Interviewer: A binder at this site must cover the greasy side chains between a helix and a strand while satisfying the polar groups around them. The target is a nucleotidyltransferase domain-containing protein from an unclassified Butyrivibrio, and the binder is a nanobody.

Target sequence: MCKVVDVTIRNRNVRVADIKRKYLDNIVASAEECKYIDKVVLFGSSIEDRCTEESDIDIAVFGNQSKGKVLTSKQFMKFADELAEFDDFLQSYDILYFKTGKEDNSAIMAEINKGEVLYVRE

Starting nanobody: EVQLVESGGGLVQPGGSLTLSCAASGFTVSRYLMAWYRQAPGKKRELVAAIDPGGEINYMDSVKGRFTISRDNAKNSVYLQMNSLRAEDTAVYYCARFEFLSFFPSSWGQGTLVTVSS

In silico complex, binder last:
Amino acid sequence: MCKVVDVTIRNRNVRVADIKRKYLDNIVASAEECKYIDKVVLFGSSIEDRCTEESDIDIAVFGNQSKGKVLTSKQFMKFADELAEFDDFLQSYDILYFKTGKEDNSAIMAEINKGEVLYVRE
Amino acid sequence: EVQLVESGGGLVQPGGSLTLSCAASGFTVSRYLMAWYRQAPGKKRELVAAIDPGGEINYMDSVKGRFTISRDNAKNSVYLQMNSLRAEDTAVYYCARFEFLSFFPSSWGQGTLVTVSS
């Protein structure tokens, strides 16, 4: 069991497992620089006391372009590189992509809706 | 069992052409976003080209106009036609499959080496 704490990231209060809190600033800073990213939500074990050092960091990324367009863009490649390089590749991420504003009634979206919003593009 | 097997790599002179093939089994290629990645010695693996279930194709800027990704649903295969090859295209090329929503591939092939040298 790990400790779940409240932290402030860019004027947002977010709940996160204490062992994963160090990654949040980098995720938000990297998302700010990628024009394809409208919103980032943290979910899964990273916001729960079941989190371990080996847990993936699960994030949902929302954007208005197709997944293929985003994946082949320089800005998204930089985003992904900055996440991976922050802890010298020791932390793995699961990144899911959704279209901004598109309805999604899947079970995974229900889980994401219980998550913590890290970033929203203004 | 999901398997991806790349072939078609080899030694080619600058300006030359190669066609890479990726034979898939255990799933239907037309239902997934499929991609080619490459990894040069000492460098990170990078996305080169992608084709989604609807047939939308996207390329890295550095290969646009020279590389063409395609899919043959009857053969359950994905191809990468590489033209006007340059030394910087030297890499191991990997075929990859993405899970429905994921930004990271869930399955990779073993890779096929492309060497562009005089």

Numbering runs sequentially along each chain, with no antibody scheme. How do the two meet?

Designer: All structures and binding outcomes here are predictions, with no affinity measurements behind them. The nanobody's CDR3 loop pairs with the target strand at Ile95 and Tyr97, while CDR1, CDR2 and nearby framework residues face the helical stretch beginning at target Lys67.

Interviewer: Take Leu33Val+Glu99Gly+Phe104Tyr. In CDR1, Leu33 rests against target Lys67 and Leu71. In CDR3, Glu99 hydrogen-bonds through its backbone to that lysine, and Phe104 touches target Ile95.

Designer: Predicted affinity falls sharply, and no reliable bound arrangement emerges. Glycine may loosen the loop, but the three effects cannot be separated here.

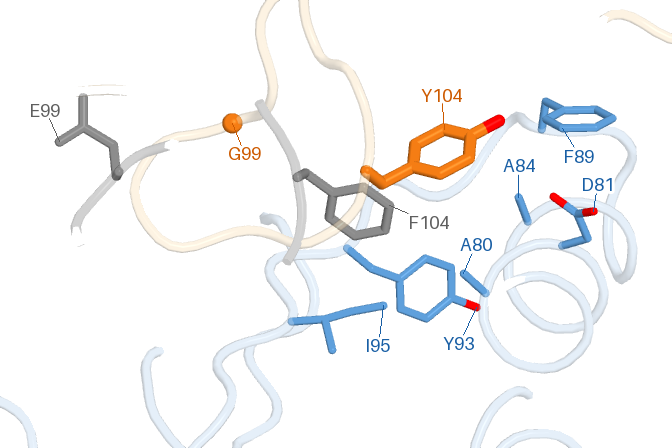
Phe104Tyr and Glu99Gly near target Phe89, Tyr93 and Ile95, with old side chains gray, new ones orange and target residues blue. Here and below, any dashes link polar atoms that lie close in one sampled model; some don't hold up in repeat predictions, and the text doesn't count them.

Interviewer: Glu56, in CDR2, hydrogen-bonds to target Ser66. What does Glu56His do?

Designer: The variant is far less likely to bind, by the model, and its placement is uncertain. Histidine can form hydrogen bonds, but perhaps lacks the reach or negative charge that suits this lysine-rich edge.

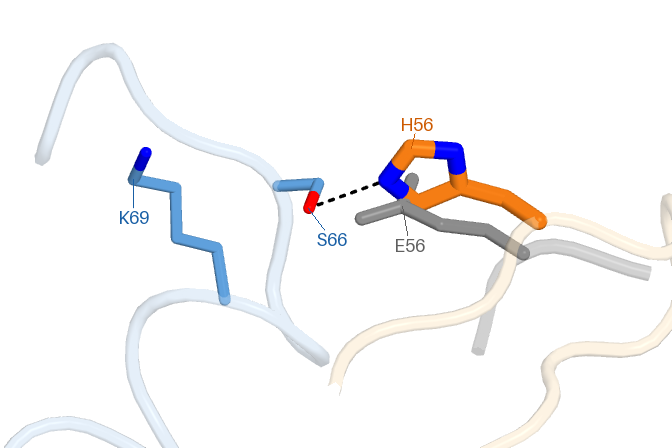
Glu56His beside target Ser66 and Lys69.

Interviewer: And Asn58Ser? This CDR2 asparagine lies against target Gly68, Lys69 and Thr72.

Designer: Computed binding goes down. There is no dependable structure to inspect, but serine may be too short to cover that part of the helix.

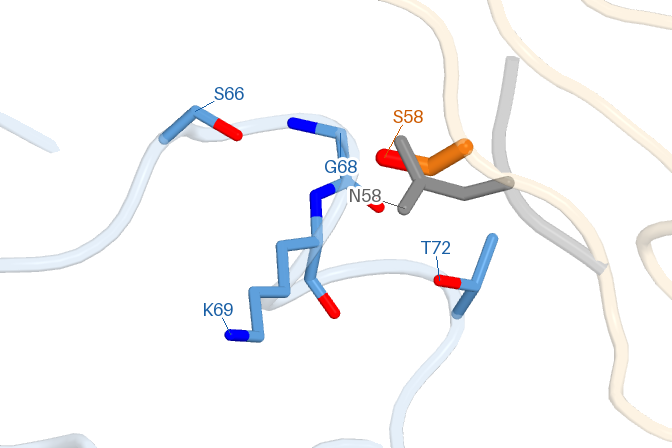
Asn58Ser with target Gly68, Lys69 and Thr72.

Interviewer: Leu33Thr changes the leucine that meets target Lys67 and Leu71. How does it fare?

Designer: It is inferior by the score, with no settled pose. Threonine is shorter and more polar, so it probably matches the target's leucine and the lysine's hydrocarbon stem less well.

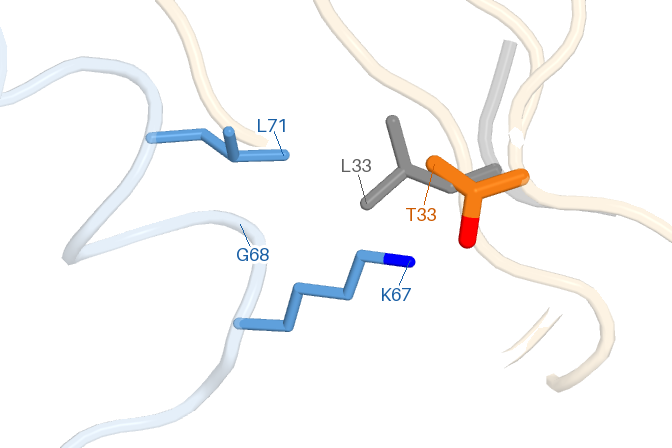
Leu33Thr facing target Lys67, Gly68 and Leu71.

Interviewer: In CDR3, Phe103 sits among target Lys67, Val70, Leu71, Phe76, Ile95 and Tyr97, and pairs its backbone with that of Ile95. What about Phe103Asn?

Designer: Predicted affinity falls, and the complex becomes uncertain. A small amide would presumably underfill this hydrophobic pocket and give up water for little return.

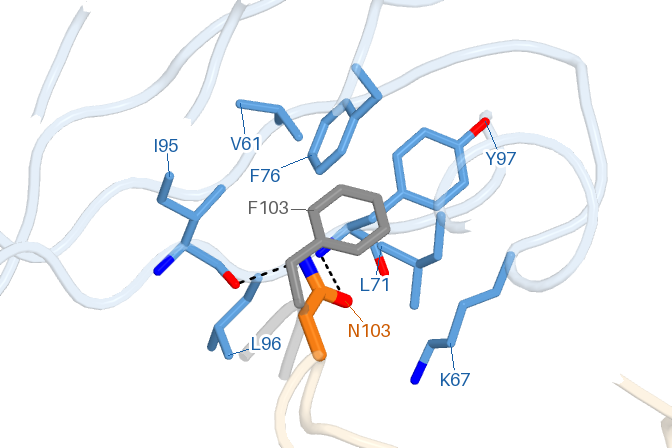
Phe103Asn amid target Leu71, Phe76, Ile95 and Tyr97.

Interviewer: What happens with Glu56Leu, at the hydrogen bond to target Ser66?

Designer: By the model, binding is less likely, and the new contacts cannot be assigned. Leucine's side chain cannot hydrogen-bond, yet histidine's can and fares worse, so that bond alone probably does not explain the preference for glutamate.

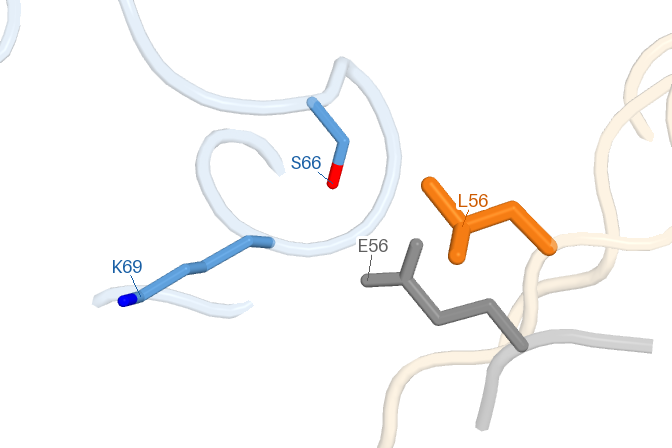
Glu56Leu near target Ser66 and Lys69.

Interviewer: Consider Leu33Val+Asn58Asp+Tyr59Asp. Leu33 and Asn58 both lean on the target helix, while Tyr59 in CDR2 only grazes target Thr72.

Designer: Computed binding drops steeply, leaving no trustworthy pose. Two adjacent carboxylates may be costly to strip of water, though the valine could share the blame.

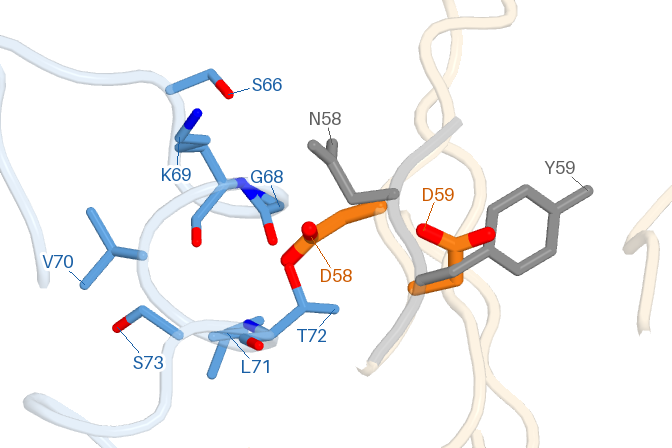
Asn58Asp and Tyr59Asp, overlaid on the earlier design's pose, near target Gly68, Lys69 and Thr72.

Interviewer: Leu101 in CDR3 touches target Leu96 and Phe98 and shares a backbone hydrogen bond with target Tyr97. What follows from Leu101Gly?

Designer: The variant is inferior by the score and cannot be placed with confidence. Glycine removes the packing side chain, and its flexibility may also make strand pairing more costly.

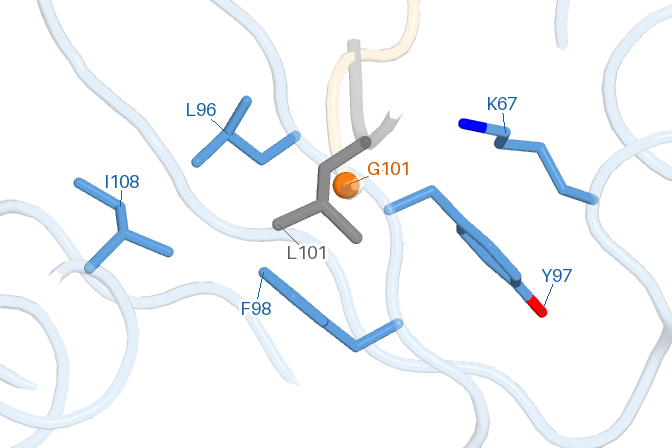
Leu101Gly alongside target Leu96, Tyr97 and Phe98.

Interviewer: How about Leu33Val alone, at the contact with target Lys67 and Leu71?

Designer: Predicted affinity falls, again without a clear pose. Valine is hydrophobic, so greasiness seems insufficient. Like threonine, it is shorter than leucine and branches near the backbone, which suggests that reach or shape matters.

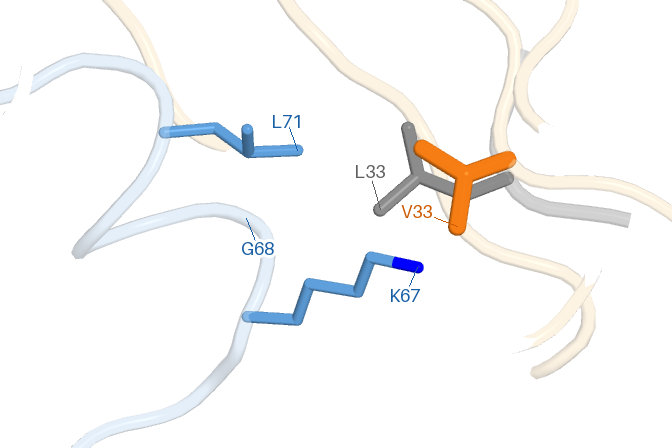
Leu33Val next to target Lys67, Gly68 and Leu71.

Interviewer: In Leu33Val+Phe98Val+Phe104Ile, that substitution joins two in CDR3, where the binder's Phe98 touches target Leu71 and its Phe104 touches target Ile95. The result?

Designer: This one is far inferior by the score, and its contacts are unresolved. Shrinking three hydrophobic side chains plausibly leaves gaps, although neither ring's contribution is isolated.

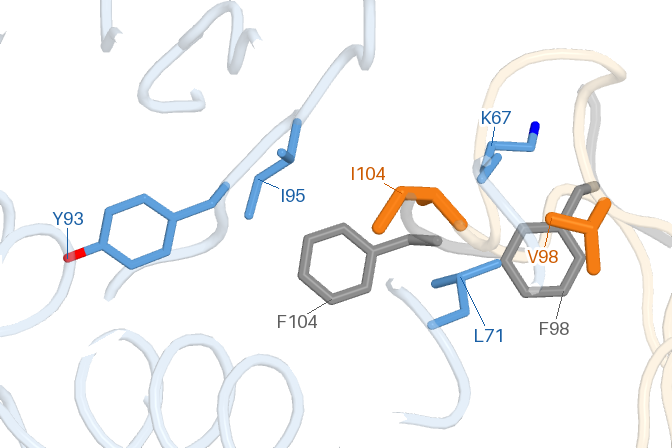
Phe104Ile and Phe98Val, overlaid on the earlier design's pose, with target Lys67, Leu71 and Ile95.

Interviewer: The starting nanobody is still the best design so far. What does Phe103Met do in the pocket lined by target Val70, Leu71, Phe76 and Ile95?

Designer: Predicted affinity rises greatly, and the substitution is carried forward. Methionine keeps the same neighbors and the backbone bond to target Ile95, while binder Phe98 gains contact with target Lys67. Since the pocket partners are unchanged, the likely explanation is fit: a flexible, nonpolar chain may settle where a rigid ring is awkward.

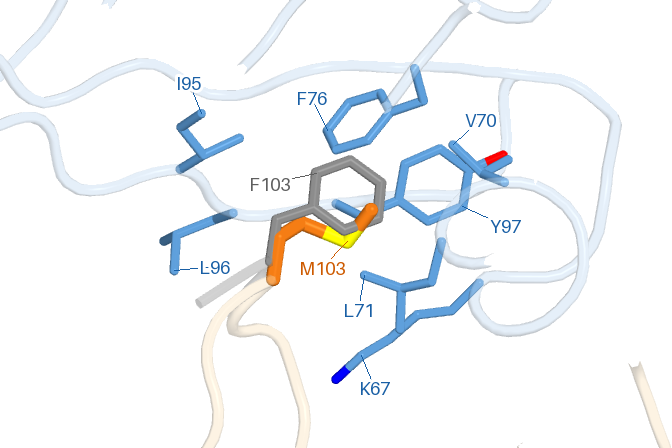
Phe103Met among target Val70, Leu71, Phe76, Ile95 and Tyr97.

Interviewer: Phe100 in CDR3 hydrogen-bonds to target Lys67 through its backbone. What about adding Phe100Glu?

Designer: Computed binding goes up, making this the best design so far. The backbone bond persists, and binder Phe98 loses its contact with target Lys67, so the contacts do not explain the gain. A negative charge near the lysine may help, though no salt bridge appears.

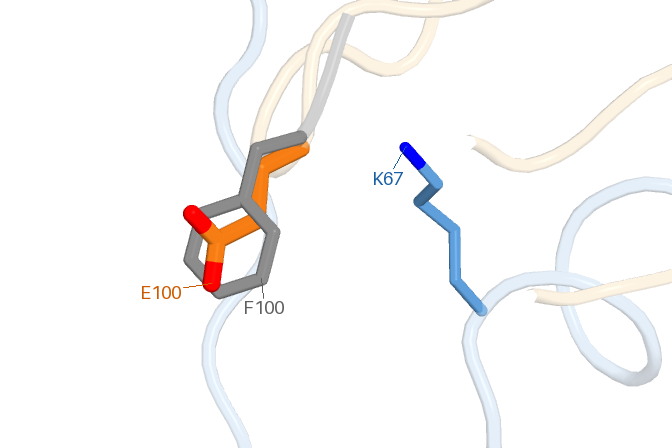
Phe100Glu beside target Lys67.

Interviewer: Asn58Trp replaces the asparagine lying on target Gly68, Lys69 and Thr72. How does that compare?

Designer: Binding becomes much less likely, by the model. Tryptophan touches the same residues, and binder Leu47 gains contact with target Met77. However, binder Glu56 loses its bond to target Ser66, and binder Met60 leaves target Thr72 and Met77. The bulky ring may shift the surrounding interface. With serine also unfavorable, asparagine seems close to the size this spot accepts.

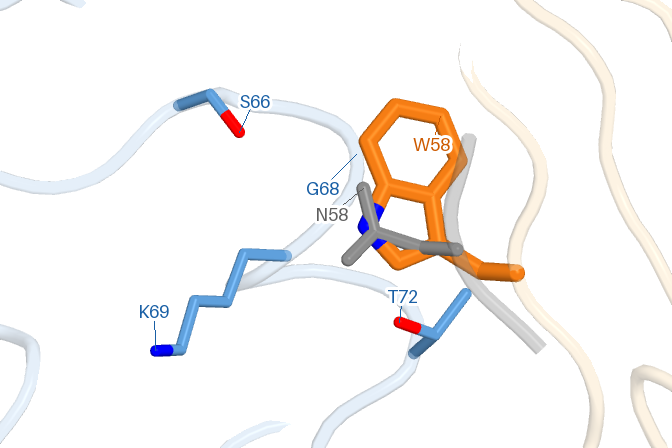
Asn58Trp with target Ser66, Gly68, Lys69 and Thr72.

Interviewer: And Asn58Trp+Phe98Ile+Glu99Trp? Besides that helix contact, it alters the binder ring touching target Leu71 and the glutamate whose backbone bonds to target Lys67.

Designer: Predicted affinity falls a long way, with no credible pose. Asn58Trp is damaging by itself and may account for much of this, so the other two cannot be judged.

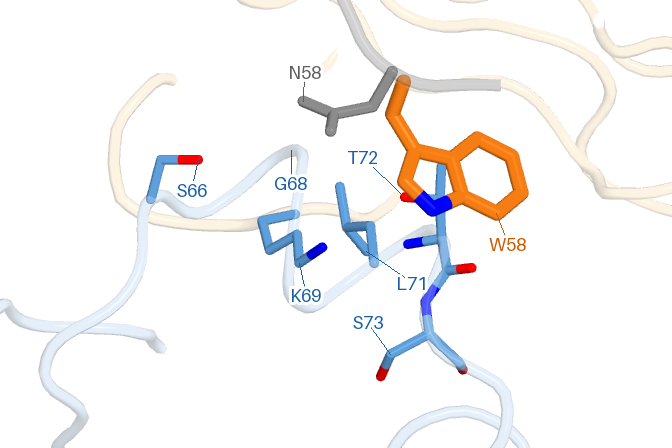
Asn58Trp, overlaid on the earlier design's pose, near target Gly68, Lys69 and Thr72.

Interviewer: Take Tyr59Ser+Leu101Tyr+Ser102Tyr. Tyr59 brushes target Thr72, Leu101 lies on target Leu96 and Phe98, and the backbone of Ser102 in CDR3 bonds to target Lys67.

Designer: The variant is superior by the score, and all three substitutions join Met103 and Glu100. Tyr101 keeps leucine's contacts, extends to target Asp104, Ser106 and Ile108, and hydrogen-bonds to that aspartate. Tyr102 retains its backbone bond and adds packing against target Leu96, while Ser59 remains marginal.

Elsewhere, binder Asp52 bonds to the backbone of target Gly68, binder Phe98 regains target Lys67, and binder Glu100 loses its bond to that lysine. Broader coverage by the two rings is a plausible cause, but no single substitution can take the credit.

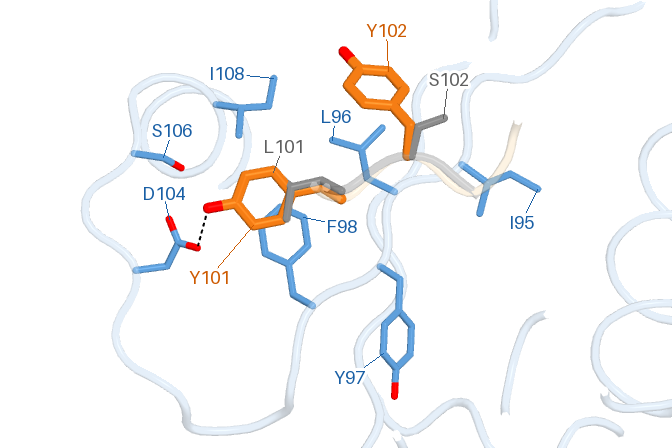
Leu101Tyr and Ser102Tyr with target Leu96, Phe98, Asp104, Ser106 and Ile108.

Interviewer: What about Ser59Tyr+Phe98Glu+Tyr101His? Ser59 hardly meets target Thr72, binder Phe98 covers target Lys67 and Leu71, and Tyr101 spans the patch just described.

Designer: Computed binding goes down heavily. Glu98 forms a salt bridge with target Lys67 but gives up the ring's packing. His101 still hydrogen-bonds to target Tyr97 and Asp104 and touches target Phe98, yet loses target Leu96, Ser106 and Ile108. The binder's Asp52 bond and Met60 contacts also disappear. The polar gains apparently cannot repay the lost packing, though the individual costs are unknown.

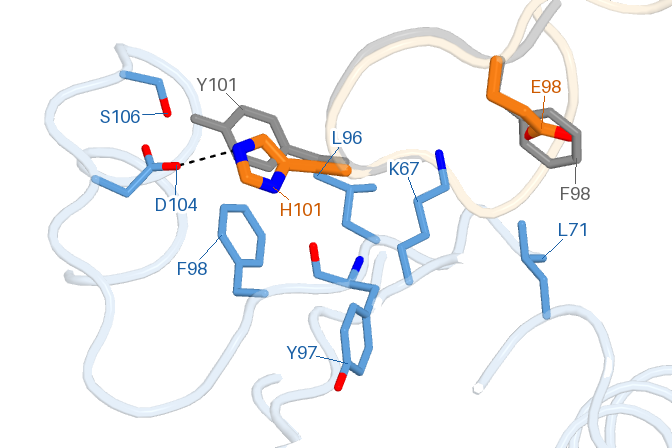
Tyr101His and Phe98Glu near target Lys67, Leu71, Tyr97, Phe98 and Asp104.

Interviewer: Tyr101Phe changes the residue that packs across that patch and hydrogen-bonds to target Asp104. What is the effect?

Designer: Predicted affinity is about level, so tyrosine stays. Phenylalanine preserves the packing and the backbone pairing with target Tyr97, losing only the bond to the aspartate. That bond seems to add little, perhaps because water can satisfy the same groups.

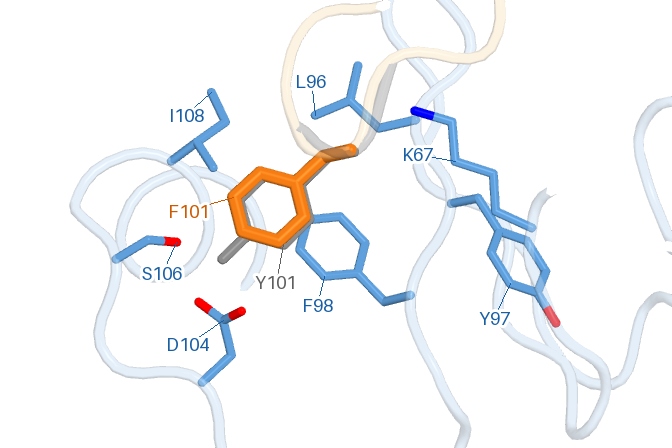
Tyr101Phe alongside target Leu96, Phe98, Asp104 and Ile108.

Interviewer: Met103 occupies the pocket between target Leu71, Phe76 and Ile95. How does Met103Phe fare with the loop as it now stands?

Designer: It is less likely to bind, by the model. The ring has the same neighbors and backbone bond, so contacts alone give no reason. Methionine is preferred in both settings, which supports the idea of a better fit.

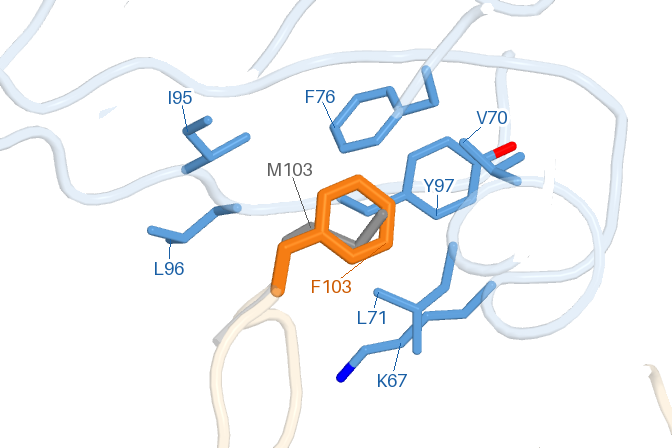
Met103Phe amid target Val70, Leu71, Phe76, Ile95 and Tyr97.

Interviewer: Which design is best overall?

Designer: The one carrying Tyr59Ser+Phe100Glu+Leu101Tyr+Ser102Tyr+Phe103Met. Its predicted affinity is far above that of the start, and its interface is modelled with confidence.

Its sequence: EVQLVESGGGLVQPGGSLTLSCAASGFTVSRYLMAWYRQAPGKKRELVAAIDPGGEINSMDSVKGRFTISRDNAKNSVYLQMNSLRAEDTAVYYCARFEEYYMFPSSWGQGTLVTVSS

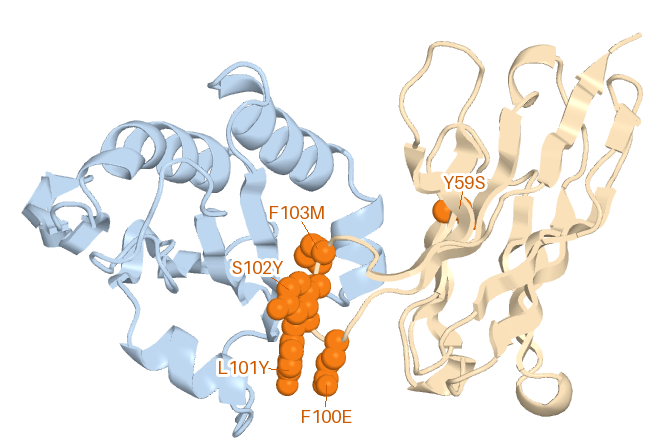
The whole final complex, with the target pale blue, the binder pale orange and side chains that differ from the start as orange spheres.

Interviewer: What does this target want from a binder?

Designer: The predictions favor a CDR3 that pairs its backbone with target Ile95 and Tyr97 and offers backbone hydrogen bonds to target Lys67. At binder position 103, flexible, hydrophobic methionine suits the pocket better than phenylalanine or asparagine. At 101, tyrosine and phenylalanine serve about equally, suggesting that coverage matters more than the hydroxyl. Glutamate is preferred to phenylalanine at 100, while Tyr102 and Ser59 are supported only as part of a combination.

Along the target helix, the predictions favor keeping the binder's Leu33 for its nonpolar reach, Glu56 for its carboxylate and Asn58 for its moderate size. Binder Phe98 also looks worth keeping, though it is never changed alone. The framework completes the modelled interface, with Leu47 and Met60 packing against the target and Asp61 forming a salt bridge to target Lys74. The predictions disfavor short, branched residues at binder position 33, histidine or leucine at 56, serine or tryptophan at 58, glycine at 101 and, more tentatively, trading broad hydrophobic contact for an extra polar bond.